The target is a bacterial protein containing a polymerase nucleotidyl transferase domain, and the sequence used here may cover just one domain of it.

Target sequence: MAGVITNVAVEDKSSQISYRVIRHYPDDEEQRLLERCRDLIREVVPGATVILYGSRARGDAEADSDYDVLILTKGPVNWHLEDAIREKLYPLELETGAALSIAVFSEQEWNSPLYQAMPFTQNVKREGIVL

The site combines a strand, Ile102 to Phe105, with a largely helical, hydrophobic stretch bearing Leu114, Tyr115, Ala117, Met118, Pro119 and Phe120. The target also contributes Trp79 and the polar side chains of Arg58, Glu82, Arg86, Glu109, Asn123 and Glu127.

The starting design is a 94-residue minibinder: PSELLLKLLDLAKAADEAGKKGMTEAEIQKAAEEMAAVIIELVKNKPDDDVRRGIRMVKIMGDFGKEIYKKVVDIAKSQKGEVSERFKRLLKEV

The two are predicted to dock like this:
């Protein structure tokens, strides 16, 4: 039930994503949802980094809050890729009733000076949980 | 990055700071109007890639950003002529 404290550090010279690692198991349903979400995303984007952020990651979510999911790809991103991911996730949303809100970035764009200056990026670095 | 994208970044920072204390509906509306003005200028004056990037920046502003994003989209769609049509096309691509 309690949240998990991060200890992940990345030694790269470029801007890095700071992660929090879950040490406690969330309820079994939530854990299965997140694992299924990650696996489905990786069927569309092999090797993607999948990060939970927002109120669910902070631990202050209301019962009907979205699951905010960040997807970092090594390749380029366009709306067709986002649409393919949404289509892949739709059956999971329908089955579970969970709302999955996705944001997709290439690693290159995510690490750009513009995006690294965004409050969004800083919030994800502080509160994000790698799935 | 263009000056318009940097202005949008400044607006995003201001909205994030205000959001820490909770934003009133009036503050949300004002933030949306300011960001929509920047988006509209991008649509008028900048290549497609800059416009898509600006739309994405507004889209990802966290919990308060979802309501701001919806209002920005509504304002930009309400524009007339080629501005509205170009915005709608590029929105579909984001």
């Amino acid at each position: 039930m309690a949240g998990v404290i991060t200890n992940v550090a990345v030694e790269d010279k470029s801007s890095q994503i700071s992660y929090r690692v879950i040490r406690h198991y969330p309820d079994d349903e939530e854990q299965r949802l997140l694992e299924r979400c990650r696996d489905l995303i990786r069927e569309v984007v092999p090797g993607a980094t999948v990060i939970l952020y927002g109120s669910r990651a902070r631990g202050d979510a209301e019962a009907d809050s979205d699951y905010d999911v960040l997807i970092l790809t090594k390749g380029p991103v366009n709306w067709h890729l986002e649409d393919a991911i949404r289509e892949k996730l739709y059956p999971l949303e329908l089955e579970t009733g969970a709302a999955l809100s996705i944001a997709v970035f290439s690693e290159q764009e995510w690490n750009s000076p513009l995006y690294q200056a965004m409050p969004f990026t800083q919030n994800v670095k502080r509160e994000g949980i790698v799935l | 990055p263009s000056e318009l994208l940097l202005k949008l970044l400044d607006l995003a920072k201001a909205a994030d700071e205000a959001g820490k204390k909770g934003m009133t509906e009036a503050e949300i509306q004002k933030a949306a109007e300011e960001m929509a003005a920047v988006i509209i200028e991008l649509v008028k004056n900048k290549p497609d890639d800059d416009v898509r990037r600006g739309i994405r920046m507004v889209k990802i502003m966290g919990d308060f950003g979802k309501e701001i994003y919806k209002k920005v989209v509504d304002i930009a769609k309400s524009q007339k002529g080629e501005v509205s049509e170009r915005f709608k096309r590029l929105l579909k691509e984001v």

Its first helix lays Leu5, Leu9, Ala12, Lys13 and Asp16 along the target's Leu114 to Pro119 segment. Its third helix and the following loop present Arg53, Arg56, Met57, Lys59, Ile60 and Asp63. All structures and outcomes are computed rather than measured, each effect being a comparison of interface scores from predicted structures.

The first mutant, Ile60→Tyr, is far superior to the starting design by the score. In this loop position, isoleucine lies against the target's Phe105, Tyr115, Met118 and Phe120. Tyrosine keeps both phenylalanines and exchanges the other two for Ala103 on the strand, while the binder's Met61 gains a backbone-to-backbone hydrogen bond with target Phe120. An aromatic ring probably fits this surface better and helps seat the loop. The edit is carried forward.

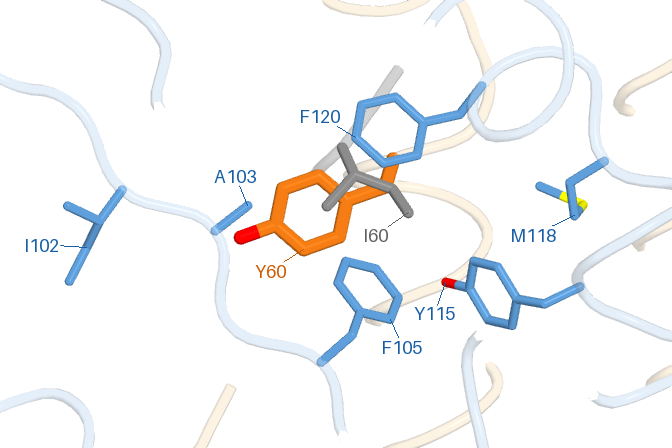
Ile60→Tyr near target Ala103, Phe105 and Phe120, with the old side chain gray, the new one orange and target residues blue. Only one of the repeated predictions is pictured each time, with dashes for its possible hydrogen bonds; some don't hold up in repeat predictions, and the text doesn't count them.

Tyr60→Asp is inferior by the score to the best design so far. The ring's packing gives way to a salt bridge with target Arg86, and the binder adopts a different pose. A small carboxylate is presumably a poor match for the nonpolar patch that tyrosine covers.

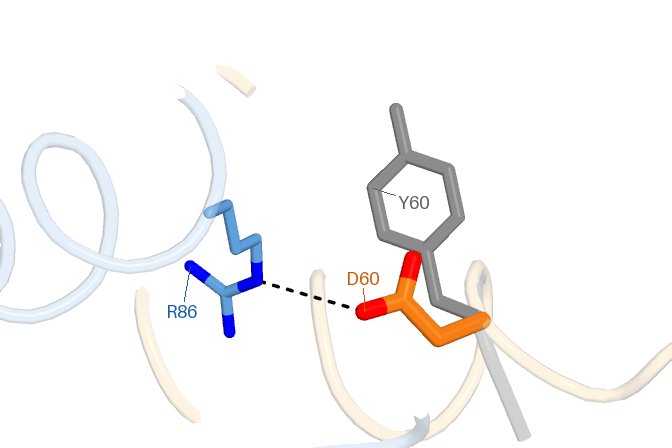
Tyr60→Asp with target Arg86, the old binder laid onto the new pose.

Arg56→Lys, in the third helix, gives a superior score. Both side chains hydrogen-bond to the target's Val104 backbone, rest on Phe105 and pair with Glu109. Lysine gives up the links to target Glu82 and Tyr115, and the binder's Lys59 comes near the like-charged target Arg86, so the contacts do not explain the gain. The best design so far now carries Lys56 and Tyr60.

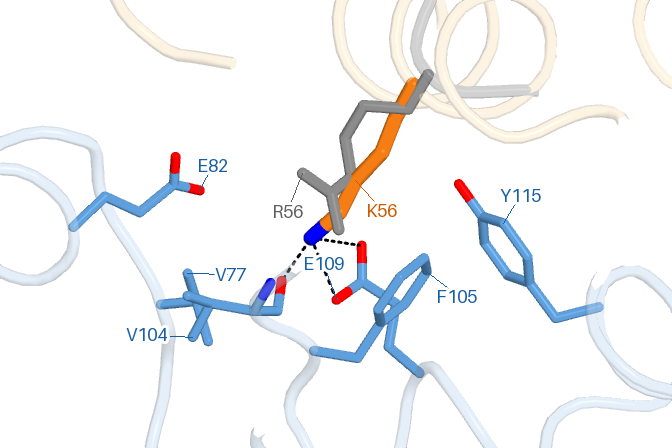
Arg56→Lys among target Glu82, Val104, Phe105, Glu109 and Tyr115.

With Asp63→Asn + Val72→Ile, the score is essentially unchanged, and neither edit is kept. In the binder's loop, Asp63 forms a salt bridge with target Arg58 and a hydrogen bond with Asn123, but sits near the negative Glu127. Asparagine keeps only the hydrogen bond, so the lost attraction and lost repulsion may cancel. Binder position 72, in the fourth helix, has no stable contact with the target in either form.

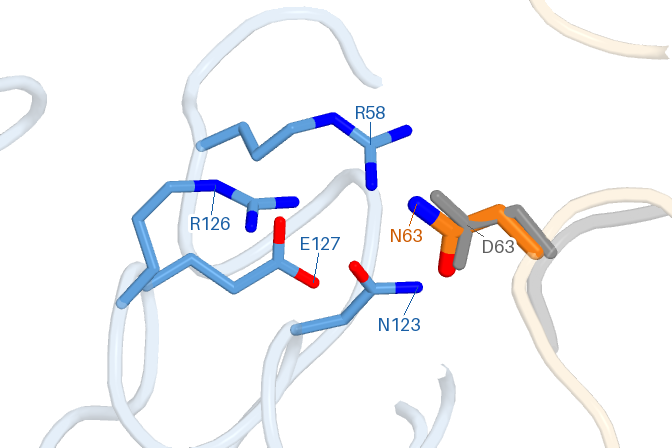
Asp63→Asn beside target Arg58, Asn123 and Glu127.

Lys13→Gln + Tyr60→Gln is far inferior by the score. In the first helix, Gln13 stays on target Pro119 and adds a hydrogen bond to the Ala117 backbone. The binder's Gln60 retains only Phe105 of the ring's three partners, and the loop loses its hydrogen bonds to target Phe120 and Asn123. Removing the ring is the likelier cause, although the two edits are not separated.

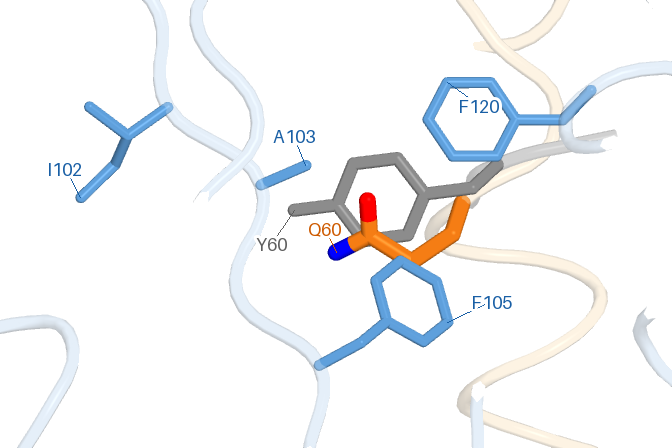
Tyr60→Gln with target Ala103, Phe105 and Phe120.

The mutant Asp16→Asn + Asp63→Ser scores as inferior. Binder residue 16 leans on target Pro119 either way. Serine at 63, however, only grazes target Asn123 and has no bond to it or to Arg58. It may be too short to do what aspartate and asparagine do, though neutralizing position 16 could also carry a cost.

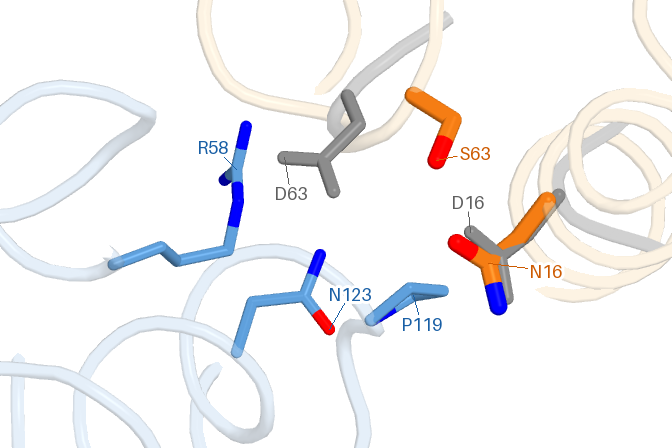
Asp16→Asn and Asp63→Ser near target Arg58, Pro119 and Asn123.

For Met57→Trp + Asp63→Thr, the score is far inferior. Tryptophan meets the same target residues as methionine, Leu114, Tyr115 and Met118, but the binder's Leu9, Ala12 and Lys56 lose their packing against Leu114, Met118 and Glu109, respectively. The bulky ring may prop the neighboring first helix away from the target. Threonine also drops all the contacts of Asp63, so either edit could contribute.

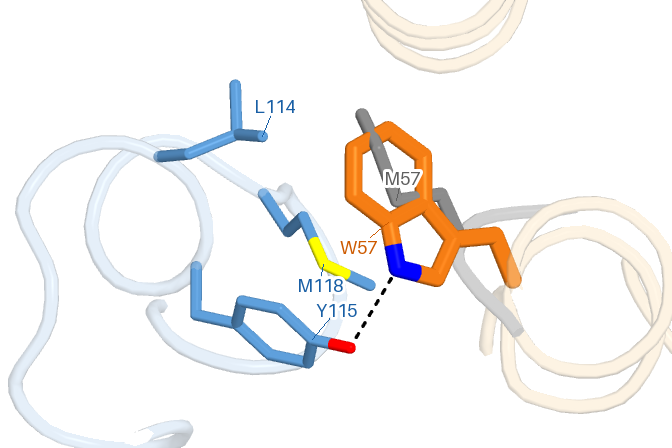
Met57→Trp against target Leu114, Tyr115 and Met118.

Met61→Ala is inferior by the score. The backbone hydrogen bond from this loop residue to target Phe120 disappears, as does the bond between binder Asp63 and target Asn123. Alanine has the same backbone groups as methionine, which suggests that the longer side chain works indirectly, by holding the loop in a suitable shape.

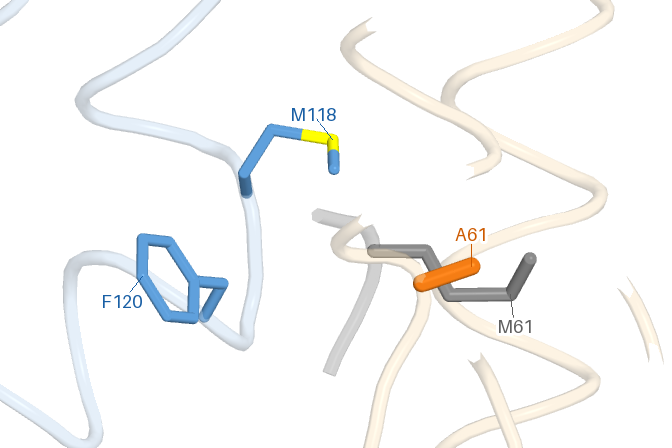
Met61→Ala beside target Met118 and Phe120.

Lys13→Gln + Met57→Tyr yields a far inferior score. Glutamine again bonds to the backbone of target Ala117, and tyrosine keeps methionine's three partners. Yet binder Ala12 leaves target Met118, and binder Asp63 loses its bond to target Asn123. Both mutants with a ring at 57 break that Ala12 contact, hinting that flexible methionine fits where rings crowd, though neither ring is tested alone.

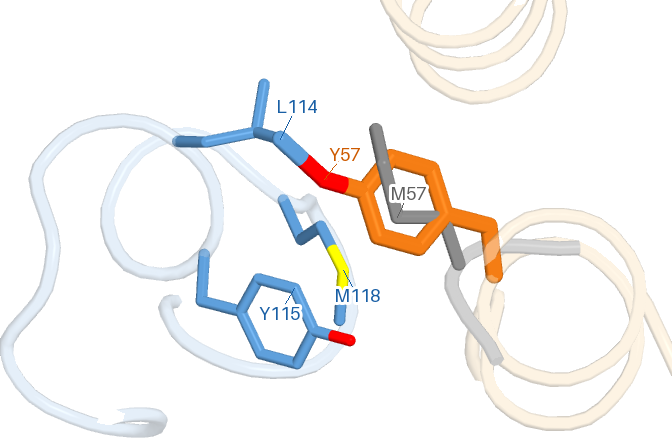
Met57→Tyr against target Leu114, Tyr115 and Met118.

By the score, Asp16→Pro + Lys59→Arg is far inferior. Proline, which lacks the amide hydrogen that a helix relies on, no longer touches target Pro119. Arginine in the third helix gains a salt bridge with target Glu82 but remains near the positive Arg86, and the loop's hydrogen bonds to target Phe120 and Asn123 are lost. A distorted first helix is a plausible cause, but the arginine cannot be excluded.

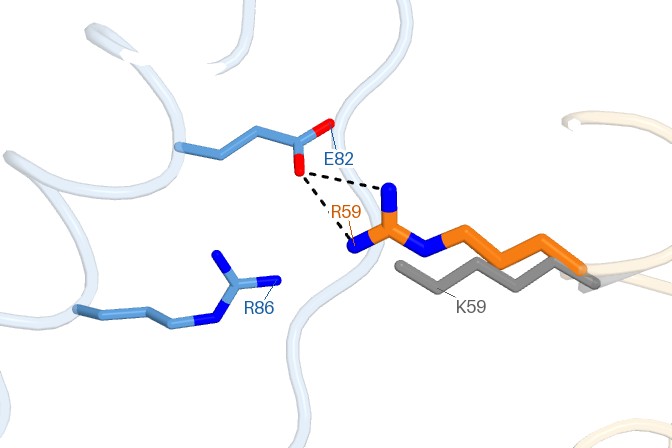
Lys59→Arg with target Glu82 and Arg86.

Arg53→Ala + Met61→Ser is inferior in score to the best design so far. Binder position 53 trades packing against target Leu114 for a backbone hydrogen bond to Tyr115, and binder Leu9 also leaves Leu114. With serine at 61, as with alanine, the bonds to target Phe120 and Asn123 vanish. New links from binder Lys59 to target Glu82 and from binder Lys66 to target Ser101 apparently do not compensate.

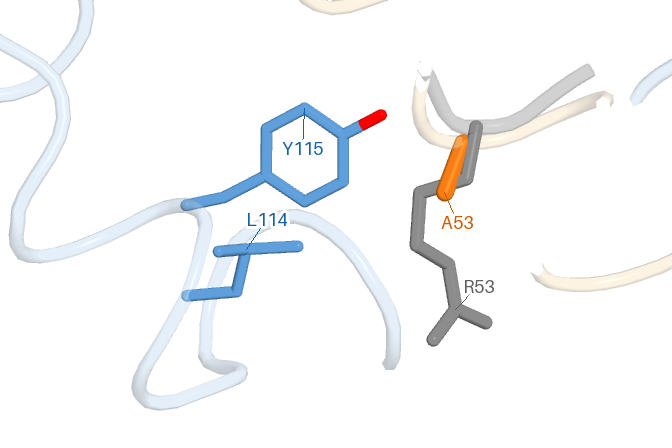
Arg53→Ala near target Leu114 and Tyr115.

Combining Lys56→Arg + Tyr60→Phe produces an inferior score. Arginine keeps the bond to the target's Val104 backbone and the salt bridge with Glu109, but lacks lysine's packing against Phe105 and Glu109. Phenylalanine preserves all three of tyrosine's packing partners. Since lysine has already outscored arginine as a single edit, position 56 is the more likely source of the drop.

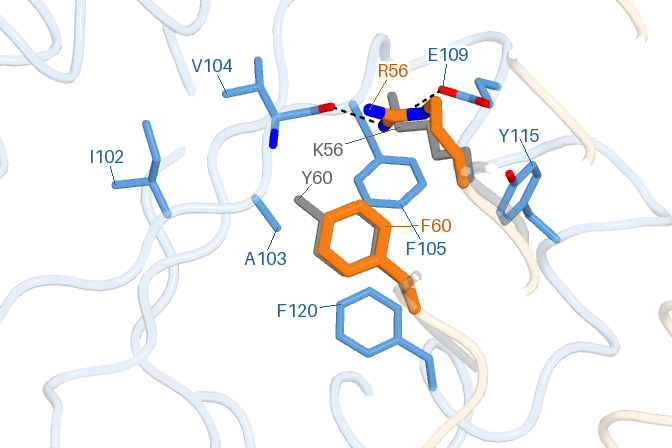
Lys56→Arg and Tyr60→Phe among target Ala103, Val104, Phe105, Glu109 and Phe120.

Tyr60→Met is inferior by the score. Methionine returns to the contacts that isoleucine makes, the target's Phe105, Tyr115, Met118 and Phe120, and misses Ala103. The loop also loses its hydrogen bonds to target Phe120 and Asn123. Hydrophobicity alone seems insufficient here, and the flat shape of a ring probably matters.

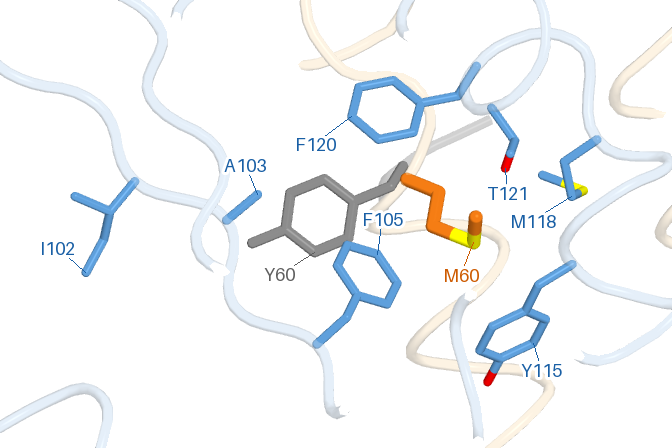
Tyr60→Met with target Ala103, Phe105, Tyr115, Met118 and Phe120.

The loop mutant Gly62→Asp + Asp63→Leu has an inferior score. Glycine lightly brushes target Phe120 and Asn123, whereas aspartate in its place makes no lasting contact. Leucine settles against those two residues, replacing the polar contacts of Asp63, and binder Met61 loses its backbone bond. Glycine allows backbone angles that other residues resist, so replacing it may reshape the loop.

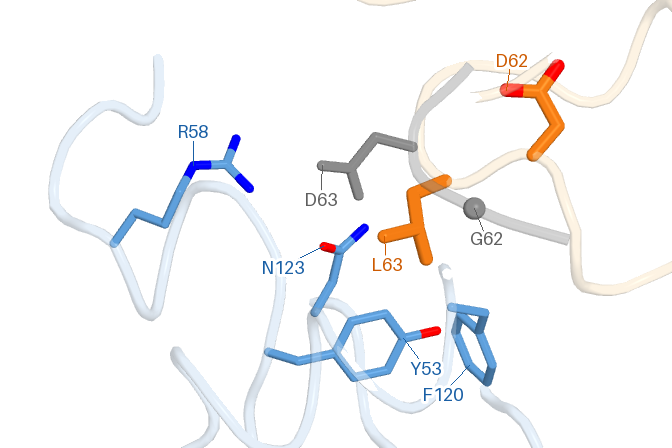
Gly62→Asp and Asp63→Leu near target Arg58, Phe120 and Asn123.

Arg53→Asp + Asp63→Met comes out inferior by the score. Aspartate at 53 touches and hydrogen-bonds to target Tyr115, but brings a negative charge close to Glu109. Methionine at 63 finds no regular partner. The binder's Leu9, Ala12 and Met57 each lose a contact with the hydrophobic stretch, which may outweigh the new salt bridges made by its Lys59 and Lys66.

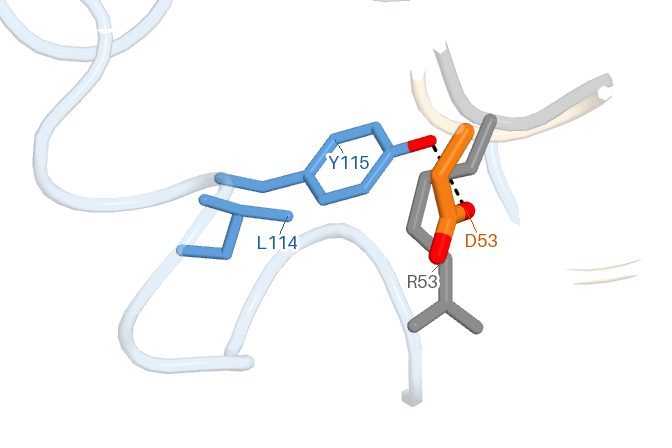
Arg53→Asp beside target Leu114 and Tyr115.

With Gly62→Trp + Lys92→Trp, the score is inferior. The loop tryptophan spreads over target Tyr53, Phe120, Asn123 and Glu127, and the one in the fifth helix rests on target Trp79, which lysine hardly reaches. Meanwhile, the loop's bonds to target Phe120 and Asn123 break, and binder Ala12 parts from target Met118. The added surface seems to come at the expense of the existing fit.

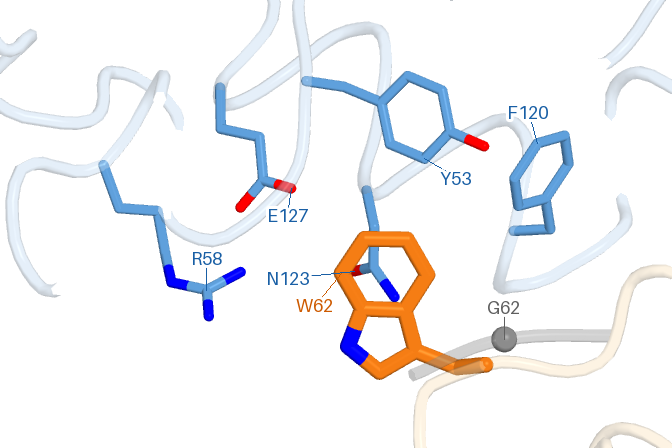
Gly62→Trp among target Tyr53, Phe120, Asn123 and Glu127.

Arg53→Thr + Met61→Gln is superior by the score. Threonine only skims target Leu114 and Tyr115, where arginine lies against Leu114. Glutamine preserves the backbone bond to target Phe120 that alanine and serine lose, suggesting that length matters more than hydrophobicity at binder position 61. These contacts do not account for the gain, and neither edit can be credited alone. Both join the best design so far.

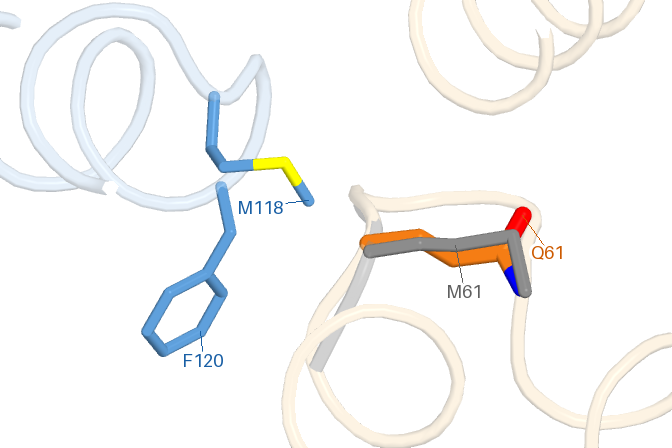
Met61→Gln beside target Met118 and Phe120.

Tyr60→Phe leaves the score about level, and tyrosine stays. In this background, tyrosine makes a hydrogen bond to the backbone of target Ile102. Phenylalanine loses that bond but still covers target Ala103, Phe105 and Phe120, implying that the ring supplies most of the benefit and the hydroxyl little.

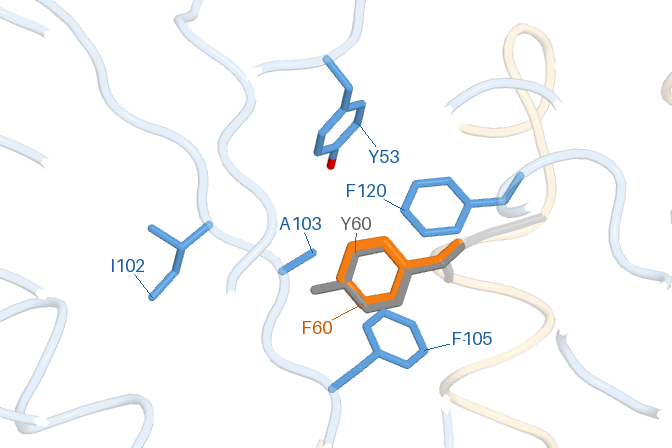
Tyr60→Phe with target Ile102, Ala103, Phe105 and Phe120.

Lys56→Ile is inferior by the score. Isoleucine sits against target Phe105 and Tyr115, but its side chain can neither bond to the Val104 backbone nor pair with Glu109. Binder Met57 also loses touch with target Tyr115. The position appears to suit a long chain with a charged tip, which provides packing and polar bonds together.

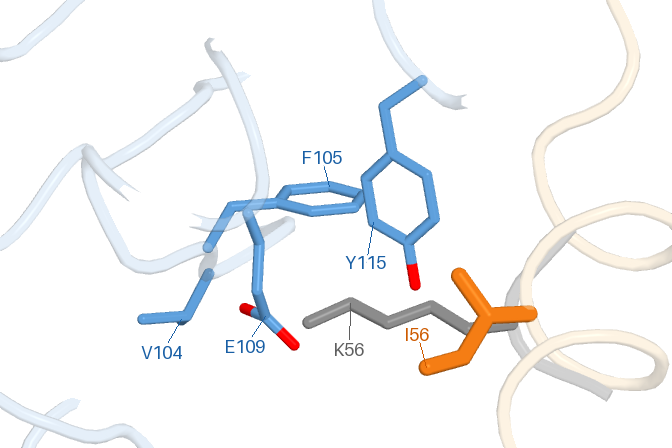
Lys56→Ile among target Val104, Phe105, Glu109 and Tyr115.

The best design overall carries Arg53→Thr + Arg56→Lys + Ile60→Tyr + Met61→Gln. It is far superior to the start by the score, and its interface is predicted with confidence.

Final sequence: PSELLLKLLDLAKAADEAGKKGMTEAEIQKAAEEMAAVIIELVKNKPDDDVRTGIKMVKYQGDFGKEIYKKVVDIAKSQKGEVSERFKRLLKEV

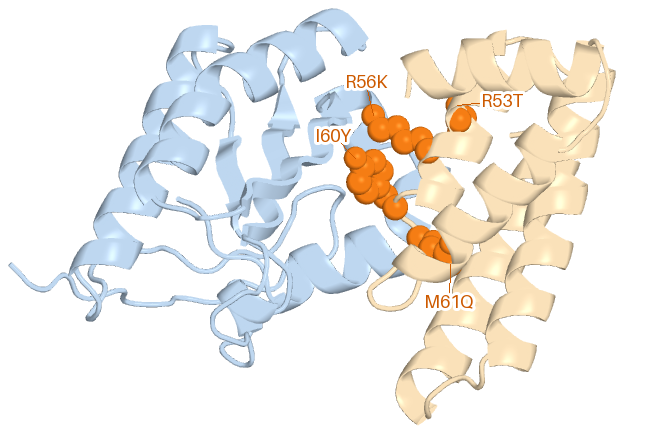
The final complex, with the target pale blue, the binder pale orange and the side chains that differ from the start as orange spheres.

Against this target, the predictions most clearly favor an aromatic ring at binder position 60, either tyrosine or phenylalanine, lying on the target's Ala103, Phe105 and Phe120. At binder position 56 they prefer lysine to arginine or isoleucine, reaching the target's Val104 backbone and Glu109. The binder's Met57, Leu5, Leu9 and Ala12 cover the hydrophobic stretch around target Leu114 and Met118. In the loop, the favored pattern is a long side chain at 61, glutamine or methionine, supporting the backbone bond to target Phe120, followed by glycine at 62 and by aspartate or asparagine at 63 to bond with target Asn123. Threonine at binder position 53 is supported only in combination with Gln61.

The predictions disfavor the non-aromatic residues tried at binder position 60 and small ones at 61. On the weaker evidence of paired edits, they also disfavor rings at 57, proline at 16, aspartate at 53 and replacement of Gly62. Extra salt bridges or bulk are not expected to strengthen binding when they cost the loop its hydrogen bonds or the first helix its packing.